# Designing a minibinder against a Rieske domain-containing protein

How does a small protein grip a surface where exposed backbone, hydrophobic side chains and charges lie side by side? Each polar group it buries needs a partner to replace water, and each side chain must fit the space available. That was the problem posed by our target, a Rieske domain-containing protein. The structures and binding effects described here, however plausible, were predicted and never measured.

The target sequence: MIRAIEFPNPAEFRRQKLPGSFHIDLTQGGPDGAALWFYCPCGCDGPSRIIIGLRGKPASTPSWDWNGSMSEPTLTPSVNQLRCGWHGWLRDGYWEVA

The starting 93-residue minibinder: EEVYYSLVEADDEDDGSYSFTVVIENDDDDDDIDYVSFSIYEVDDDEYYFDVYGGYGGDEEYEFKDPKNLPPKLKKLLKKAKKQAKKMLKKLK

Modelled complex:
Amino acid sequence: MIRAIEFPNPAEFRRQKLPGSFHIDLTQGGPDGAALWFYCPCGCDGPSRIIIGLRGKPASTPSWDWNGSMSEPTLTPSVNQLRCGWHGWLRDGYWEVA
Amino acid sequence: EEVYYSLVEADDEDDGSYSFTVVIENDDDDDDIDYVSFSIYEVDDDEYYFDVYGGYGGDEEYEFKDPKNLPPKLKKLLKKAKKQAKKMLKKLK
């Protein structure tokens, strides 16, 4: 289990590159969604960006349903990072291996 | 200059869709990135459709569906990103 830590400031997010950290940009992701930027909990290099939504999954696919919490985020469904093979859940503010 | 690729899927969907992002980081300034992000849909064996929905150049964020409106640097990045995404998907089979 790795704690998901929110960085409200995107520059600090990119400077720290903390595994399992995330930054949510509510201005991205189209009319229904937001972008969640994250560094994989496994610690592999480089950020990832996925589309999340507060009122169900956004129309774009793939996308994730988000519980709306910055401090204890939950995403549905699971996340499969194909760059490194990490697969798991973000639940109640923790990344859990599947 | 550092280039990163990310390919992510949602595990409860079997529709062959992926989220792909390429990021270029400036070695001298971590605040200065370019990125292109898009969805990839498998429409047939070895045929993919790309839906581009995000880009960032310097201090500006470009939210777009029409790649014709991208700055030239981001257009080049998009072309490279599509090639790299196909390459990664071939490896996954």

In the starting model, the binder's first strand paired with the target's backbone around S78, N80 and L82, while its other strands and loops reached toward the target's R49 and R14. A script chose the substitutions, all in the binder, and each mutant was compared with the parent, the best design up to that point.

## 1. D12L/Y18I/I33Y

This mutant was predicted to bind far more weakly. In the parent, D12 formed a salt bridge with the target's K57, while Y18 and I33 rested against the target's L82 and R14. Leucine cannot supply that charge, but the mutant had no reliable pose from which to read what had happened.

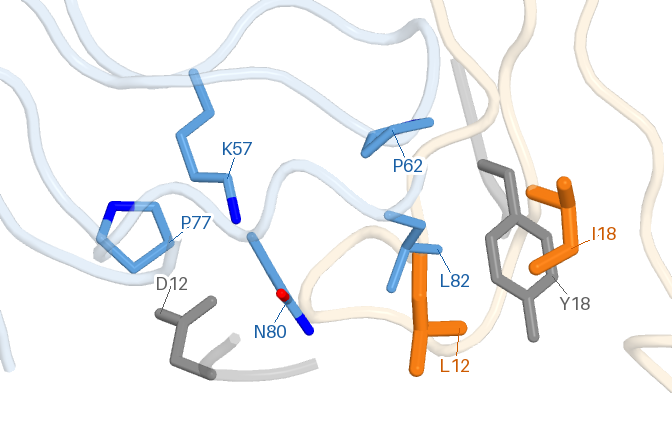
D12L and Y18I laid onto the parent's pose near the target's K57, P77 and L82, with old side chains gray, new ones orange and target residues blue. In every panel, a dashed line is a polar contact in that particular model; the description keeps to bonds found in a majority of the models.

## 2. E9L/Y18Q/S39N

The modelled interaction became much weaker. L9 kept its backbone pairing with the target's N80 but lost glutamate's side-chain hydrogen bond. Q18 let go of the target's L82, and N39 lost serine's bond to the backbone of the target's T61. Losing both polar anchors and hydrophobic cover may have added up.

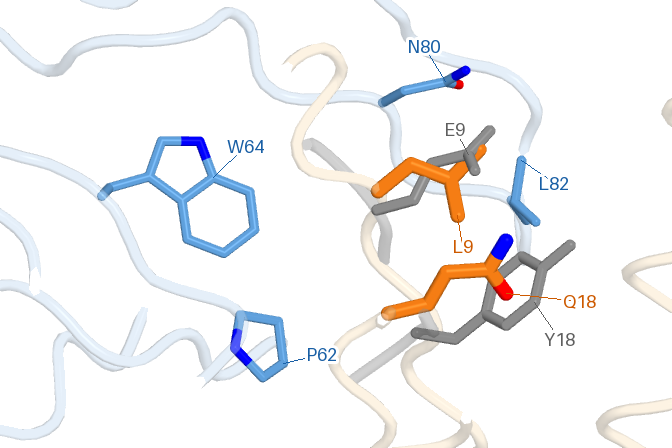
E9L and Y18Q beside the target's N80 and L82.

## 3. Y5F/L7M/Y41K

Together these substitutions were predicted to be helpful, and the mutant became the parent. F5 and M7 preserved the backbone bonds to the target's R83 and L82, while K41 gave up tyrosine's hold on the target's T61. Elsewhere, binder E61 gained a salt bridge with the target's R14. Flexible methionine may fit well against L82, but no single substitution could be credited.

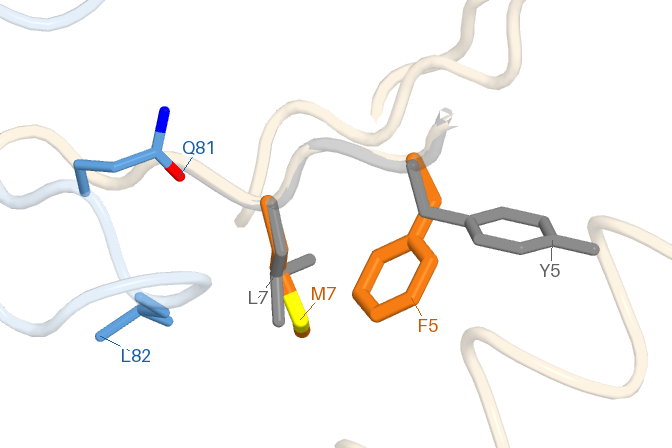
L7M and Y5F near the target's Q81 and L82.

## 4. E13L/S19T/G57D

The mutant was predicted to bind more weakly. L13 traded a salt bridge with the target's K57 for contact with the target's P62 and P77. T19 lost serine's hydrogen bond to the backbone of the target's R49, perhaps because its extra methyl group fitted poorly. Binder D57 found no lasting partner.

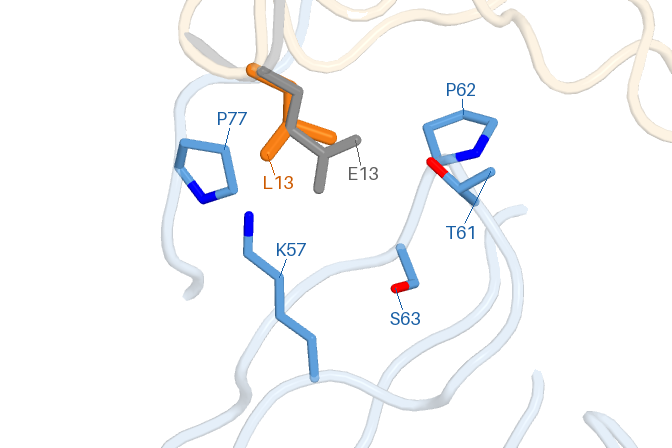
E13L among the target's K57, P62 and P77.

## 5. Y4L/S17T/E61L

This combination was predicted to be very harmful. Y4 had covered the target's D45 and G46, whereas leucine reached only G46. T17 stayed against the target's T61, but L61 lost the salt bridge to the target's R14. A flat ring may suit that glycine-containing loop, although its share of the loss was unclear.

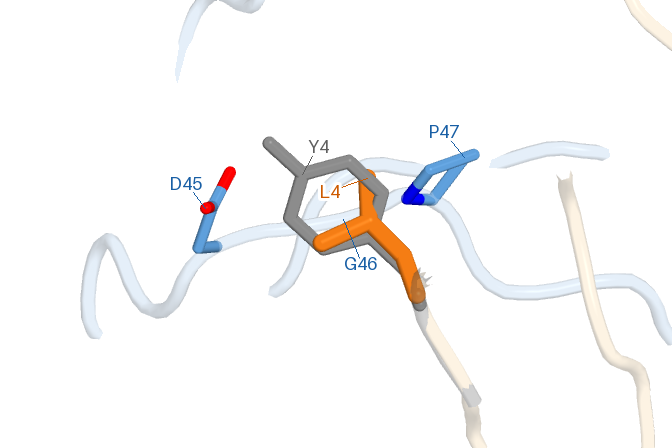
Y4L at the target's D45, G46 and P47.

## 6. D30E/I33M/E63F

Here the modelled interaction weakened. F63 still lay against the target's Q28, but lost glutamate's salt bridge to the target's R49 and its bond to the target's G29 backbone. M33 kept touching the target's R14, and E30 made no persistent contact. Removing an acid beside an arginine was a plausible cost.

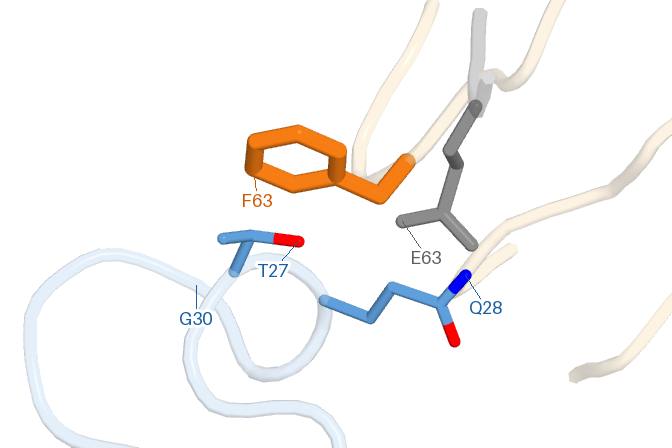
E63F near the target's Q28 and G30, with the parent laid onto the new pose.

## 7. Y4F/D11Y/E61D

Weaker binding was predicted. F4 kept an aromatic ring on the target's D45 and G46. Y11 leaned on the target's N80 and H87, but lost aspartate's hydrogen bond to H87 and the backbone pairing with the target's S78. The shorter D61 no longer held the target's R14, so keeping the charge had not kept the contact.

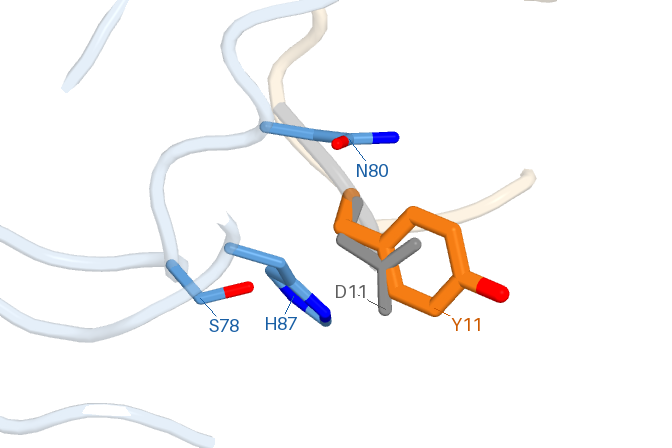
D11Y beside the target's S78, N80 and H87.

## 8. E2K/S6Q/V8T

This mutant was predicted to bind more tightly, and it became the parent. S6 had hydrogen-bonded to the target's S48 and Q81; the longer Q6 reached the backbone of the target's D45 and G46 instead. T8 kept valine's packing on the target's I50 and W64, and its hydroxyl took over the bond to Q81. The two substitutions seemed complementary, though they were not tested apart. Position 2 had no stable target contact before or after.

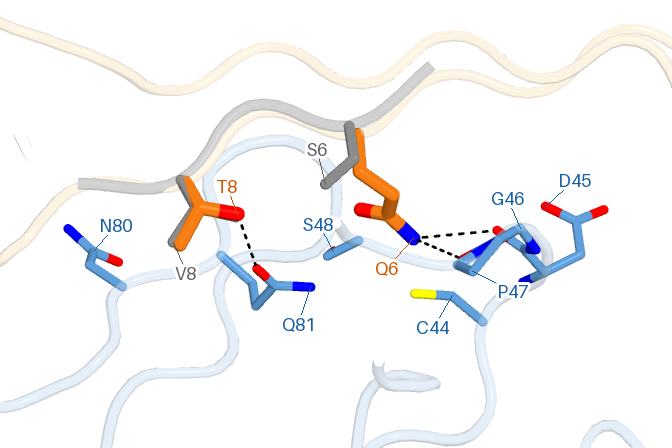
V8T and S6Q near the target's D45, G46, S48 and Q81.

## 9. E9N/D30L/I33M

These substitutions were predicted to be harmful. N9 kept its hydrogen bonds to the target's N80, and M33 touched the target's R14 and W37. L30, however, could not maintain the salt bridge that D30 now made with the target's K17. Binder D11 also lost its backbone pairing with the target's S78, so the cause may have been shared.

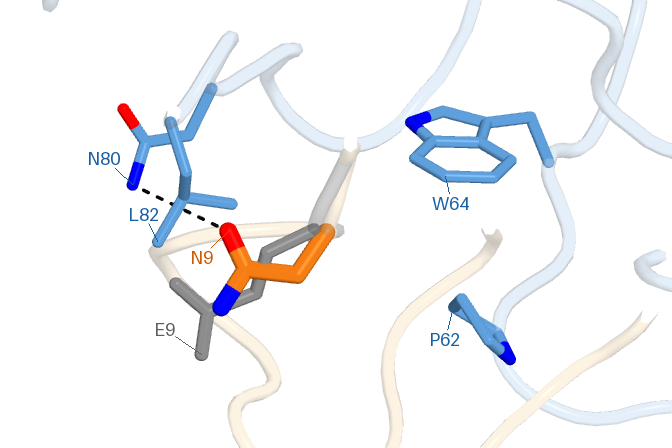
E9N beside the target's N80 and L82.

## 10. E13D/D15E/S37E

The set was predicted to be harmless, with no clear gain, and the parent stayed. E37 replaced serine's hydrogen bond to the target's R49 with a salt bridge. D13 lost the target's K57, but neighbouring binder D14 picked it up, and E15 had no regular partner. This acidic loop appeared able to exchange roles.

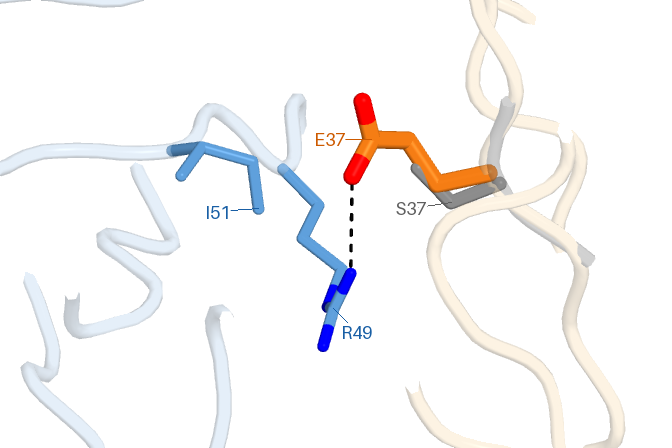
S37E beside the target's R49 and I51.

## 11. T8H/I33G/E63Y

The modelled interaction weakened sharply. H8 hydrogen-bonded to the target's S48 and Q81 but left the target's W64, suggesting a poor match in shape. Glycine removed the side chain that had rested on the target's R14. Y63 gained a bond to the target's Q28 while losing the salt bridge to the target's R49.

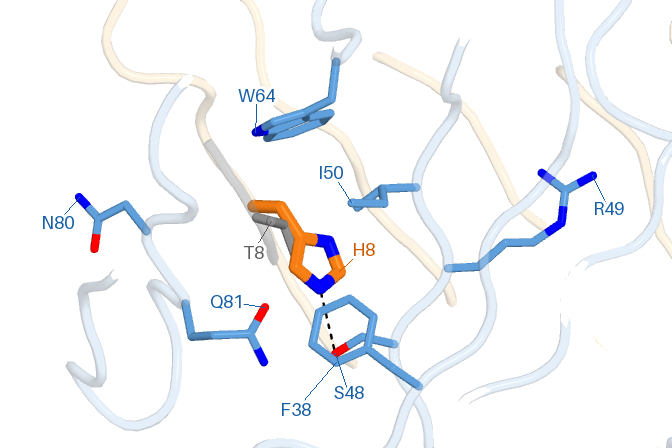
T8H among the target's S48, I50, W64 and Q81.

## 12. D31R/Y53W/E61T

Predicted binding was essentially unchanged, so the parent was retained. R31 kept the packing and backbone bond at the target's helix but lost the salt bridge to the target's R15. T61 of the binder lost the one to the target's R14. W53 spread over the target's R49 and I51, which may have compensated; either way, those salt bridges looked dispensable here.

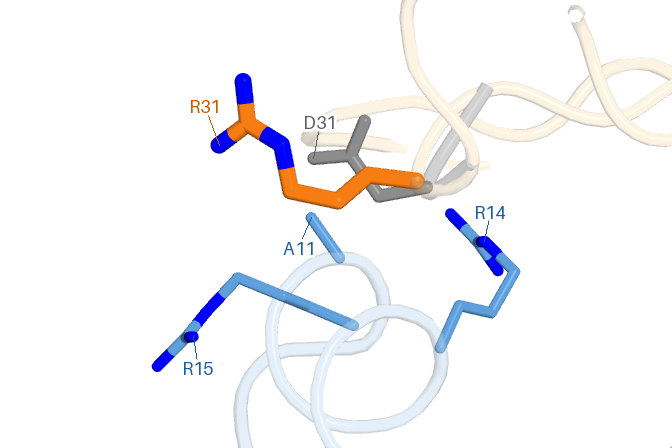
D31R beside the target's A11, R14 and R15.

## 13. S17A/G58W/E61R

The mutant was expected to bind more weakly. A17 still touched the target's T61, but neither W58 nor R61 engaged the target consistently. Replacing glutamate with arginine near the target's R14 could turn attraction into repulsion, and tryptophan might strain a loop that had used glycine.

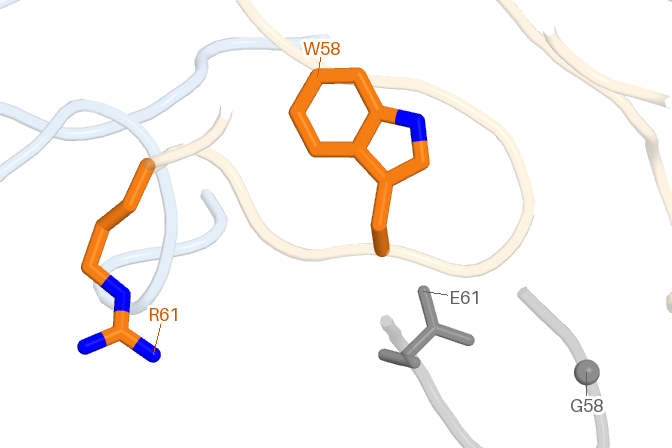
E61R and G58W, with the parent laid onto the new pose and no target residue close enough to draw.

## 14. Y4R/A10L/Y35R

The predicted effect was severely harmful. R4 gained a salt bridge with the target's D45, and L10 added the target's P62 to alanine's contacts with W64 and P77. But R35 left the target's W37 and brought positive charge close to the target's R14. Repulsion there, or crowding at binder position 10, may have outweighed the additions.

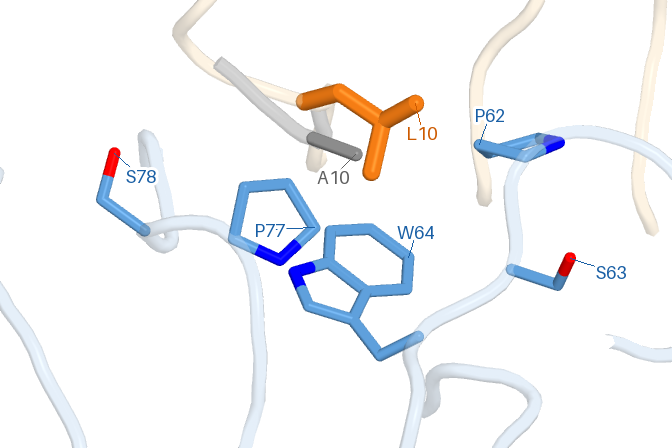
A10L among the target's P62, W64 and P77.

## 15. M7F/D12E/E25W

Binding was predicted to be far weaker. The pose shifted, and F7 lost methionine's packing and backbone pairing with the target's L82. The salt bridges from binder positions 12 and 25 to the target's K57 and K17 also disappeared. A rigid ring may have disrupted the strand pairing, but the movement obscured individual effects.

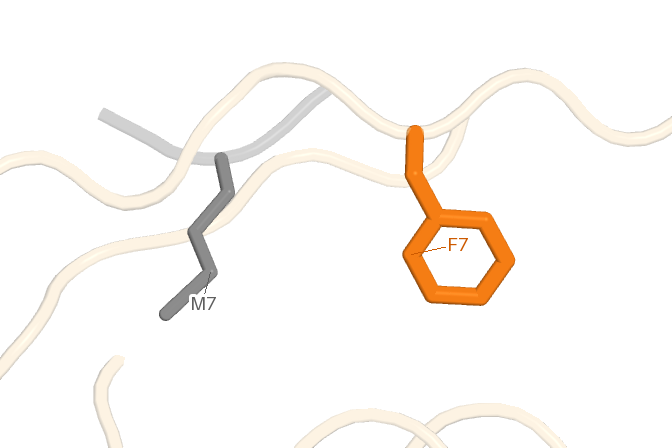
M7F, with the parent laid onto the new pose and no target residue close enough to draw.

## 16. M7N/A10I/S19Y

The modelled interaction again became much weaker. N7 kept the pairing with the target's L82, though with a polar side chain against that leucine. I10 touched more of the target around W64, and Y19 reached the target's I51 but lost serine's bond to the R49 backbone. Binder Q6 lost its bonds to the target's D45 and G46, suggesting that the added bulk had disturbed the fit.

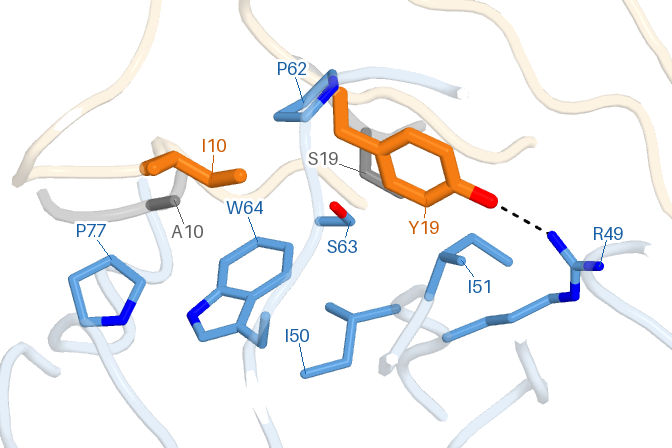
A10I and S19Y near the target's R49, I51, P62 and W64.

## 17. Q6S/M7L/K41Y

Restoring these starting residues was predicted to be very harmful. L7 kept the target's L82 and Y41 regained the target's T61, but S6 could not reach the backbone of the target's D45 and G46. With T8 retained, S6 also failed to recover its original hydrogen bonds. This supported a role for glutamine without isolating it.

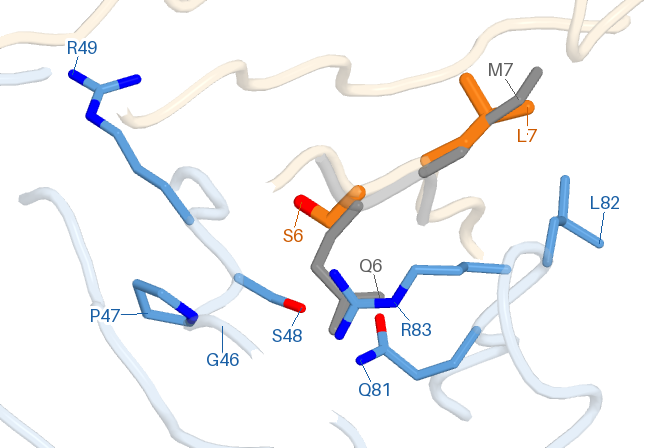
Q6S and M7L near the target's G46, S48, L82 and R83.

## What this target wants

The best design overall was mutant 8, carrying E2K/Y5F/S6Q/L7M/V8T/Y41K, and it was predicted to bind far more tightly than the start, with a confidently modelled interface.

Its sequence: EKVYFQMTEADDEDDGSYSFTVVIENDDDDDDIDYVSFSIKEVDDDEYYFDVYGGYGGDEEYEFKDPKNLPPKLKKLLKKAKKQAKKMLKKLK

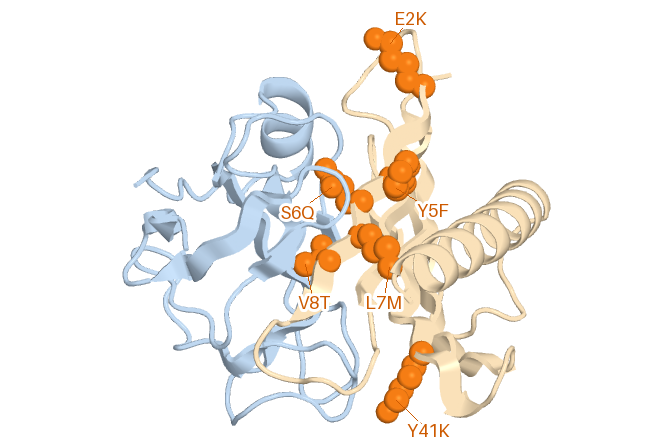
The final complex, with the target pale blue, the binder pale orange and side chains that differ from the start as orange spheres.

Because substitutions came in groups, the preferences at individual positions remained inferences. The predictions favored a first strand whose backbone bonded through binder positions 5, 7, 9 and 11 to the target's R83, L82, N80 and S78. Along it, they favored an aromatic ring at 4 and glutamine at 6 for the target's D45–G46 loop, methionine at 7 against L82, and threonine at 8 to pack on I50 and W64 while bonding to Q81. Polar side chains at 9 and 11 suited the target's N80 and H87.

Beyond that strand, the models favored binder Y18 on the target's L82, I33 on its R14, and acids facing its K57, K17 and R49. The salt bridges to the target's R14 and R15 seemed more negotiable.

The predictions argued against enlarging binder A10 or S19, placing a ring at 7 or 8, or putting arginine at 35 or 61 near the target's R14. Added contacts seldom improved predicted binding when existing hydrogen bonds were lost along the way.